# A helical minibinder against a bacterial NADPH-dependent reductase

Our starting design is a 63-residue minibinder that lays its first helix against a bacterial NADPH-dependent reductase. All structures and binding effects described here come from computation, not from measurement.

Target sequence: MKKVLFVVGSLRKDSFNRQLAQEAAAHLAGKAKTAFLDIASVPLVNQDCENPVLPAVAELRRKVTEADALWIMTPEYNHSYPGLLKNAVDWLSRPSDPSDPERKTALAGKIVAVSGAAGGSAASFVLAKLTELLMFVRADVVEPQCGVTLDREAFTTNKLTLKDSEKATLQAEADALLAKLA

Starting binder: SFSDERLERFFRIAVRLHIKQGADKEEQYKEFERFLKTFGIEDPKEQERVKKVFEKVMKEFFG

The predicted pose of the binder on its target:
Amino acid sequence: MKKVLFVVGSLRKDSFNRQLAQEAAAHLAGKAKTAFLDIASVPLVNQDCENPVLPAVAELRRKVTEADALWIMTPEYNHSYPGLLKNAVDWLSRPSDPSDPERKTALAGKIVAVSGAAGGSAASFVLAKLTELLMFVRADVVEPQCGVTLDREAFTTNKLTLKDSEKATLQAEADALLAKLA
Amino acid sequence: SFSDERLERFFRIAVRLHIKQGADKEEQYKEFERFLKTFGIEDPKEQERVKKVFEKVMKEFFG
């Protein structure tokens, strides 16, 4: 059974993007193995610390390399992705083996789905910027992408409730991801 | 370089998101020019190939 690794770009307990990942995982139940990637324990990118490799970076790269796909759930901070997520992408897009003439990275060629929940525009600004970043690092980004607009009630209750169109798009994203994995 | 299929998928994603941001047709072409600069696509033949893919996608959304 193929493995999908969820990457949640926010640390807050029970964040909307963690809830969105849990919804997405329900669509994959029985069709793919799912797990959550820890990106919070990875130190900031520092060229002085690339060699020898830090254990946390090695573990991050190993998990992504072994996964068949990633599914990134991102908040929208300042029309962009959070720094935590960028840091993980920066480590994952650098060659891990200095002796490898092909300079392979964990993200090059990786199948990646991207979704987001934000206070406006269905997360469209962050989804656009993140898709461009992933294209640049040569990931294989899935279409369609589920973007969720959080309403006022969500912020009061801390409960994600998807509109019918958002549910349909999330299901379509899951189906597209599974189709690429087949 | 990217295959036509991957470029088409990228542009379809980008155009749809830009529409949600309120971008009109003219702004889509401005975003395309930024794509060429961002990805360092300077060769005229390569620019023509990439533009052909982008315009195929634009027809899907704008006719």

Every residue numbered above 100 in this discussion is the target's, and the rest are the binder's. Phe10, Ile13, Leu17 and Gln21 of binder helix 1 lie along a helical stretch of the target between Ser124 and Phe136. Phe2, in the opening loop, and Phe39, on helix 2, join Phe10 around target Met135. Arg6, Arg9, Arg12 and Arg16 face the adjoining target loop, which carries the acidic Asp140 and Glu143.

Each step mutates the best design so far, called the reference, and is compared with it.

## The acidic loop and the Met135 patch

Step 1. What does Arg12Phe do on helix 1?

Prediction: The variant ranks far lower. Arg12 lies against target Glu143 and forms a salt bridge with it, whereas the mutant cannot be placed reliably on the target. An uncharged aromatic ring is probably a poor partner for this acidic spot.

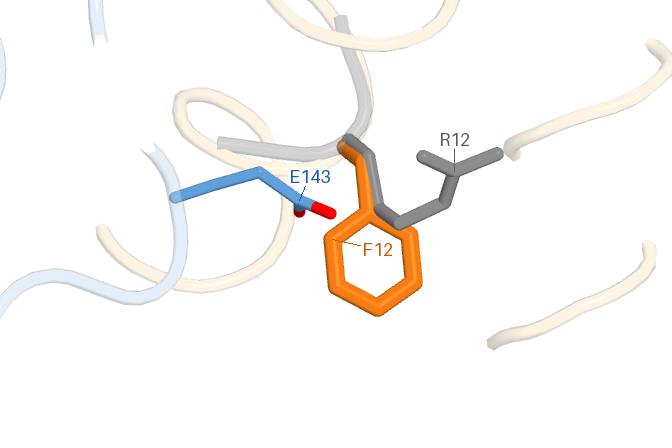
Arg12Phe beside target Glu143, with the old side chain in gray, the new one in orange and the target in blue. The close-ups each come from a single predicted structure, whose polar contacts are dashed; some don't hold up in repeat predictions, and the text doesn't count them.

Step 2. Can one ring stand in for another, as in Phe10His?

Prediction: Binding is expected to be weaker. Phe10 rests on target Thr131, Glu132 and Met135, and with histidine the binder's position becomes uncertain. The smaller, more polar ring may cover that surface less well.

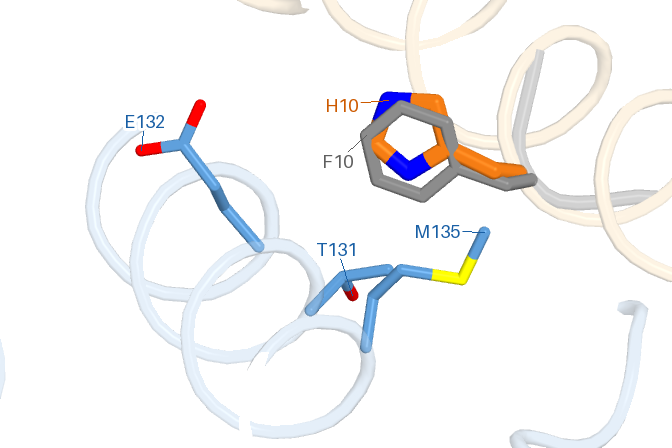
Phe10His, overlaid on the reference pose, with target Thr131, Glu132 and Met135.

Step 3. How do Arg9Tyr and Phe39Trp fare together?

Prediction: This is a much poorer predicted binder. Arg9 pairs with target Asp140 and touches Glu143, although it lies near the like-charged Lys180. Phe39 sits against Glu132, Met135 and Phe136. No dependable complex emerges, so the lost charge, the bulkier ring or both could be responsible.

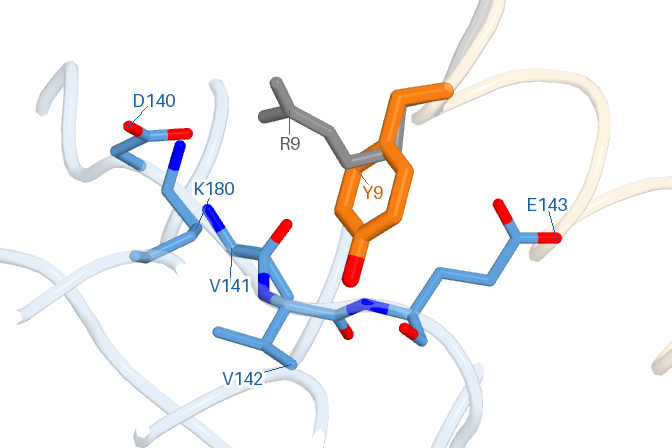
Arg9Tyr, overlaid on the reference pose, with target Asp140 through Glu143 and Lys180.

Step 4. What about Phe39Tyr alone, which adds just a hydroxyl?

Prediction: The mutation is predicted to be strongly deleterious. Where phenylalanine meets target Glu132, Met135 and Phe136, tyrosine gives no trustworthy arrangement. The site may lack room for a larger side chain, which would also fit the tryptophan result.

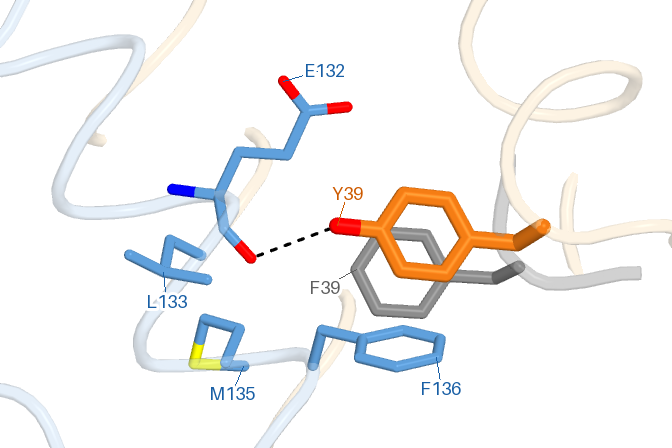
Phe39Tyr with target Glu132, Leu133, Met135 and Phe136.

Step 5. What follows from combining Arg6Trp and Ile13Met on helix 1?

Prediction: The pair ranks far below the reference. Arg6 hydrogen-bonds to the backbone of target Arg138 and Ala139, while Ile13 leans on Thr131 and Glu143. Tryptophan offers fewer hydrogen-bond donors, and methionine is more flexible than branched isoleucine. The variant has no reliable placement, and the two effects cannot be separated.

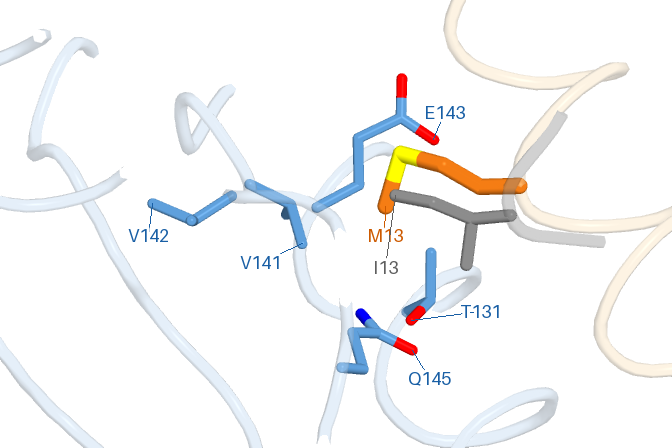
Ile13Met with target Thr131, Val141, Val142, Glu143 and Gln145.

## The two ends of the target helix

Step 6. Further along helix 1, what do Leu17Asp and Gln21Leu do?

Prediction: Predicted binding is much weaker. Leu17 contacts target Ser124, Leu127 and Ala128, while Gln21 hydrogen-bonds to the Ser124 backbone and rests on Phe125. How the variant sits is unresolved. A partly buried aspartate could be costly, and leucine's side chain cannot make glutamine's hydrogen bond, so either mutation may contribute.

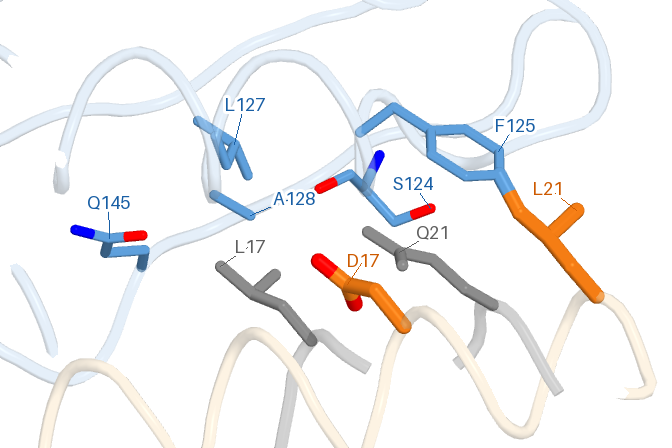
Leu17Asp and Gln21Leu with target Ser124, Phe125, Leu127, Ala128 and Gln145.

Step 7. And what does Leu17Asn do by itself?

Prediction: It ranks far higher and becomes the reference. Asn17 keeps the contact with target Ser124 but gives up Leu127 and Ala128, while binder Ile13 now also reaches Gln145. A neutral polar amide may suit this spot and let the helix settle differently, although the contacts hardly explain so large a gain.

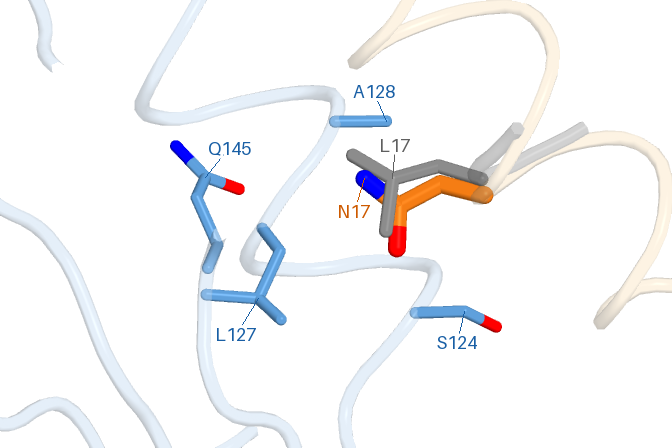
Leu17Asn with target Ser124, Leu127, Ala128 and Gln145.

Step 8. Near the binder's N terminus, how do Phe2Tyr and Arg6Ala fare?

Prediction: The pair is predicted to be beneficial, and both mutations are carried forward. Tyr2 retains phenylalanine's packing against target Met135, adds a hydrogen bond to its backbone and reaches Arg138. Ala6 loses arginine's hydrogen bond to the Ala139 backbone and only grazes Met135. The tyrosine hydroxyl is a plausible source of the gain, but this step does not isolate it.

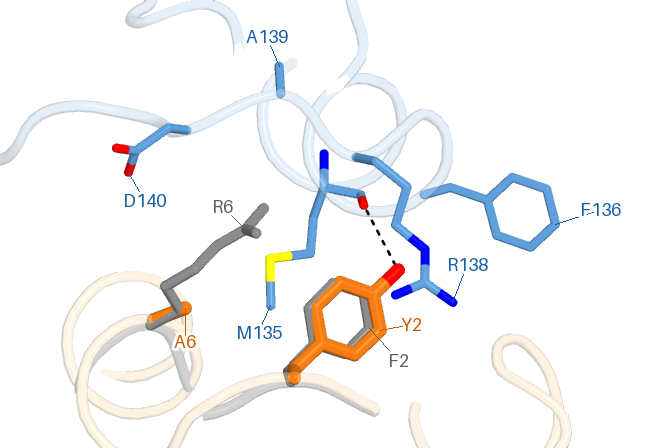
Phe2Tyr and Arg6Ala with target Met135, Phe136 and Arg138 through Asp140.

## The central patch and its flanks

Step 9. What happens with Arg12Val on helix 1 and Arg34Met on helix 2?

Prediction: The result is a far poorer predicted binder. In the reference, Arg12 forms a salt bridge with target Glu143, and Arg34 forms one with Glu132. Val12 still touches Glu143, while Met34 has no lasting contact. Removing positive charge opposite acidic residues probably hurts, though each mutation's share is unknown.

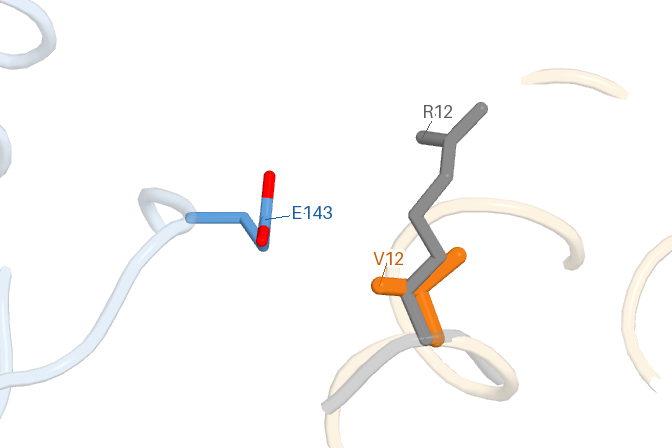
Arg12Val beside target Glu143.

Step 10. How does an aliphatic side chain serve in Phe10Leu?

Prediction: The design ranks much lower. Phenylalanine's seat on target Thr131, Glu132 and Met135 gives way to an ill-defined complex. Leucine is also hydrophobic, which suggests that the ring's size and flat shape matter.

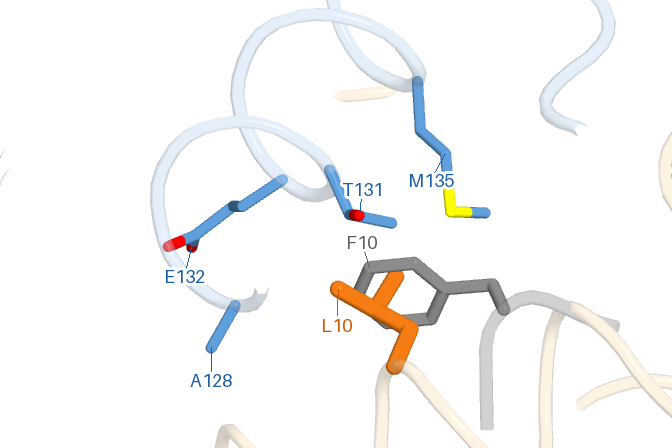
Phe10Leu with target Ala128, Thr131, Glu132 and Met135.

Step 11. What is the effect of Gln21Ile, toward the end of helix 1?

Prediction: Predicted binding is weaker. Ile21 lies against target Ser124 and Phe125, but glutamine's hydrogen bond to the Ser124 backbone is gone. Nonpolar contact apparently does not repay that loss.

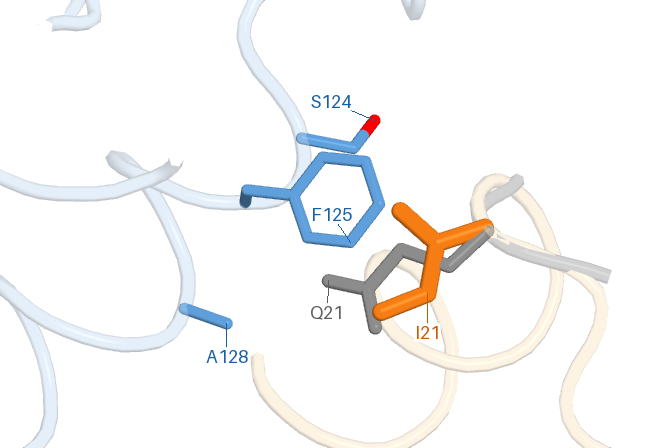
Gln21Ile with target Ser124, Phe125 and Ala128.

Step 12. What about Phe10Ile, which branches close to the backbone?

Prediction: It is predicted to be highly deleterious. The packing of Phe10 against target Thr131, Glu132 and Met135 is replaced by no convincing fit. Like leucine, isoleucine probably cannot span the surface that the ring covers.

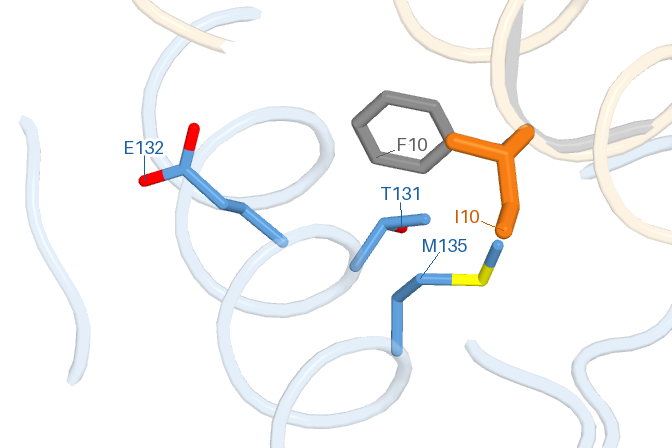
Phe10Ile, overlaid on the reference pose, with target Thr131, Glu132 and Met135.

Step 13. In the opening loop, what does Tyr2Gln do?

Prediction: Modelled binding is far weaker. Gln2 still touches target Met135, but loses both the backbone hydrogen bond and the contact with Arg138. Tyrosine's rigid ring may supply packing while holding its hydroxyl in place, which a flexible amide would struggle to match.

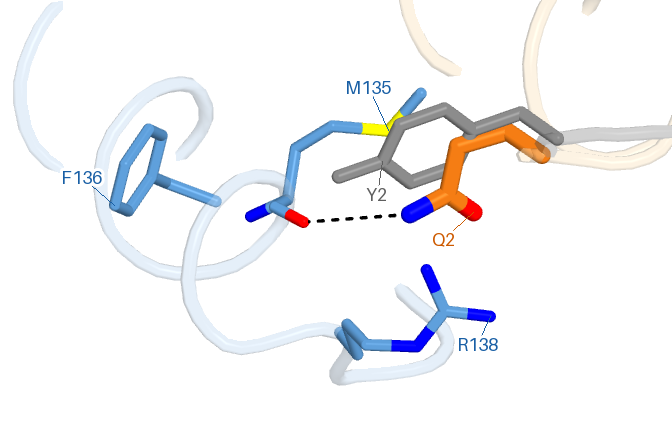
Tyr2Gln with target Met135, Phe136 and Arg138.

## The middle of binder helix 1

Step 14. How does Asn17His compare?

Prediction: The mutation is predicted to be neutral, so Asn17 stays. Asparagine touches only target Ser124, whereas histidine also meets Leu127 and Ala128 and hydrogen-bonds to Gln145. Binder Arg9 gains packing against Glu143, and Gln21 against Ser124. More contacts need not mean stronger predicted binding, perhaps because stripping water from polar groups offsets them.

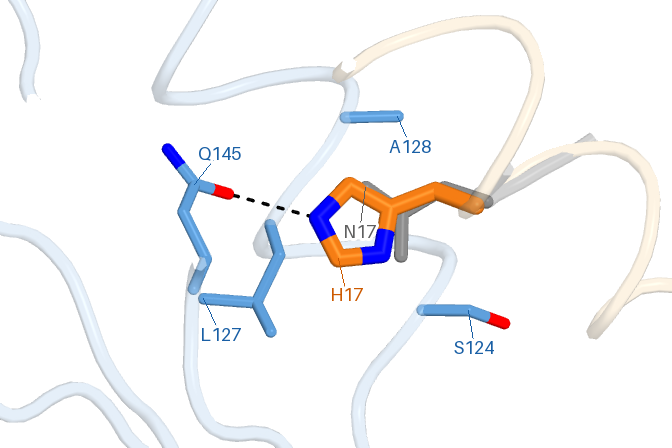
Asn17His with target Ser124, Leu127, Ala128 and Gln145.

Step 15. What comes of lengthening a side chain with Ala14Gln?

Prediction: This is a better predicted binder, and it becomes the reference. Ala14 has no persistent contact with the target, while Gln14 lies against Ala128 and hydrogen-bonds to its backbone. Binder Gln21 also gains packing against Ser124, and Arg12 loses its salt bridge to Glu143. The new interactions seem to outweigh that loss.

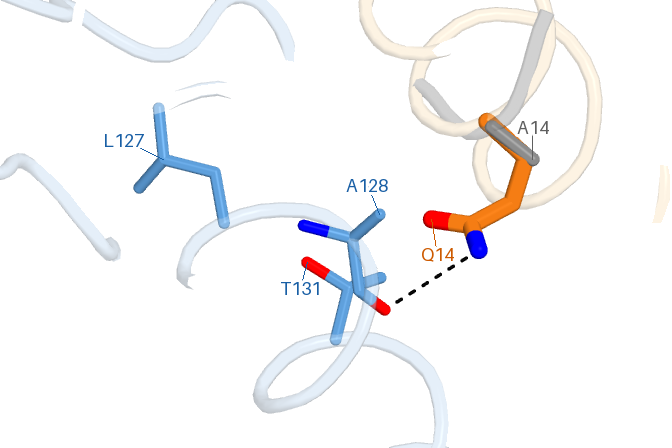
Ala14Gln with target Leu127, Ala128 and Thr131.

Step 16. What does the same amide do one turn away, in Phe10Gln?

Prediction: The variant ranks far lower. Gln10 keeps target Met135 but loses Thr131 and Glu132. Binder Arg12 regains its salt bridge to Glu143 and Phe35 comes against Met135, yet these apparently cannot make up for the missing ring.

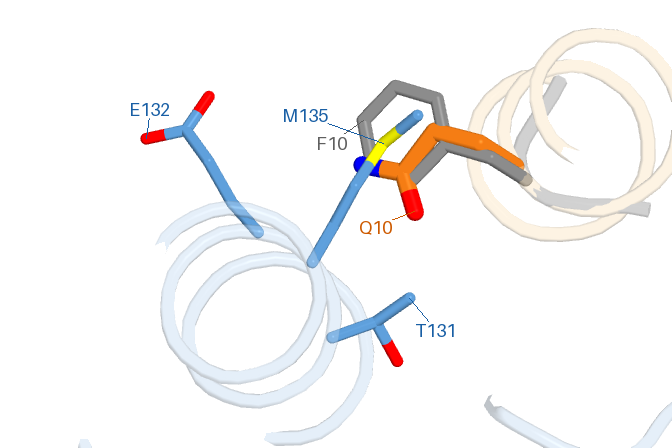
Phe10Gln with target Thr131, Glu132 and Met135.

## The whole interface

The best design carries Phe2Tyr, Arg6Ala, Ala14Gln and Leu17Asn. It ranks far higher than the start, and its interface is predicted with confidence.

Final binder: SYSDEALERFFRIQVRNHIKQGADKEEQYKEFERFLKTFGIEDPKEQERVKKVFEKVMKEFFG

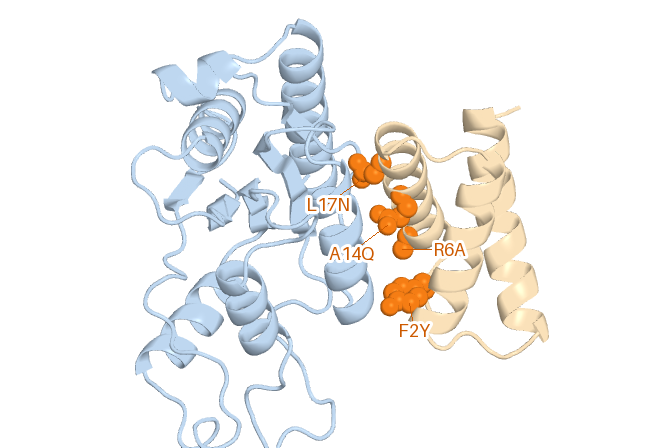
The final complex, with the target in pale blue, the binder in pale orange and the side chains that differ from the start as orange spheres.

What does this target want from a binder? Around target Met135, the predictions favor particular aromatic residues: Tyr2, which both packs and hydrogen-bonds, together with Phe10 and Phe39. Along target Ser124 to Ala128, they favor neutral polar side chains: Gln14 and Gln21 to reach the backbone, and asparagine or histidine at binder position 17.

Opposite the acidic residues, the favored design keeps arginines, pairing Arg9 with Asp140, Arg16 with Glu143 and Arg34 with Glu132, though none of these is tested alone. Arg12 and Ile13 also lie against Glu143.

The predictions argue against smaller or more polar residues at binder position 10, tyrosine at 39, glutamine at 2, and hydrophobic replacements for Arg12 or Gln21.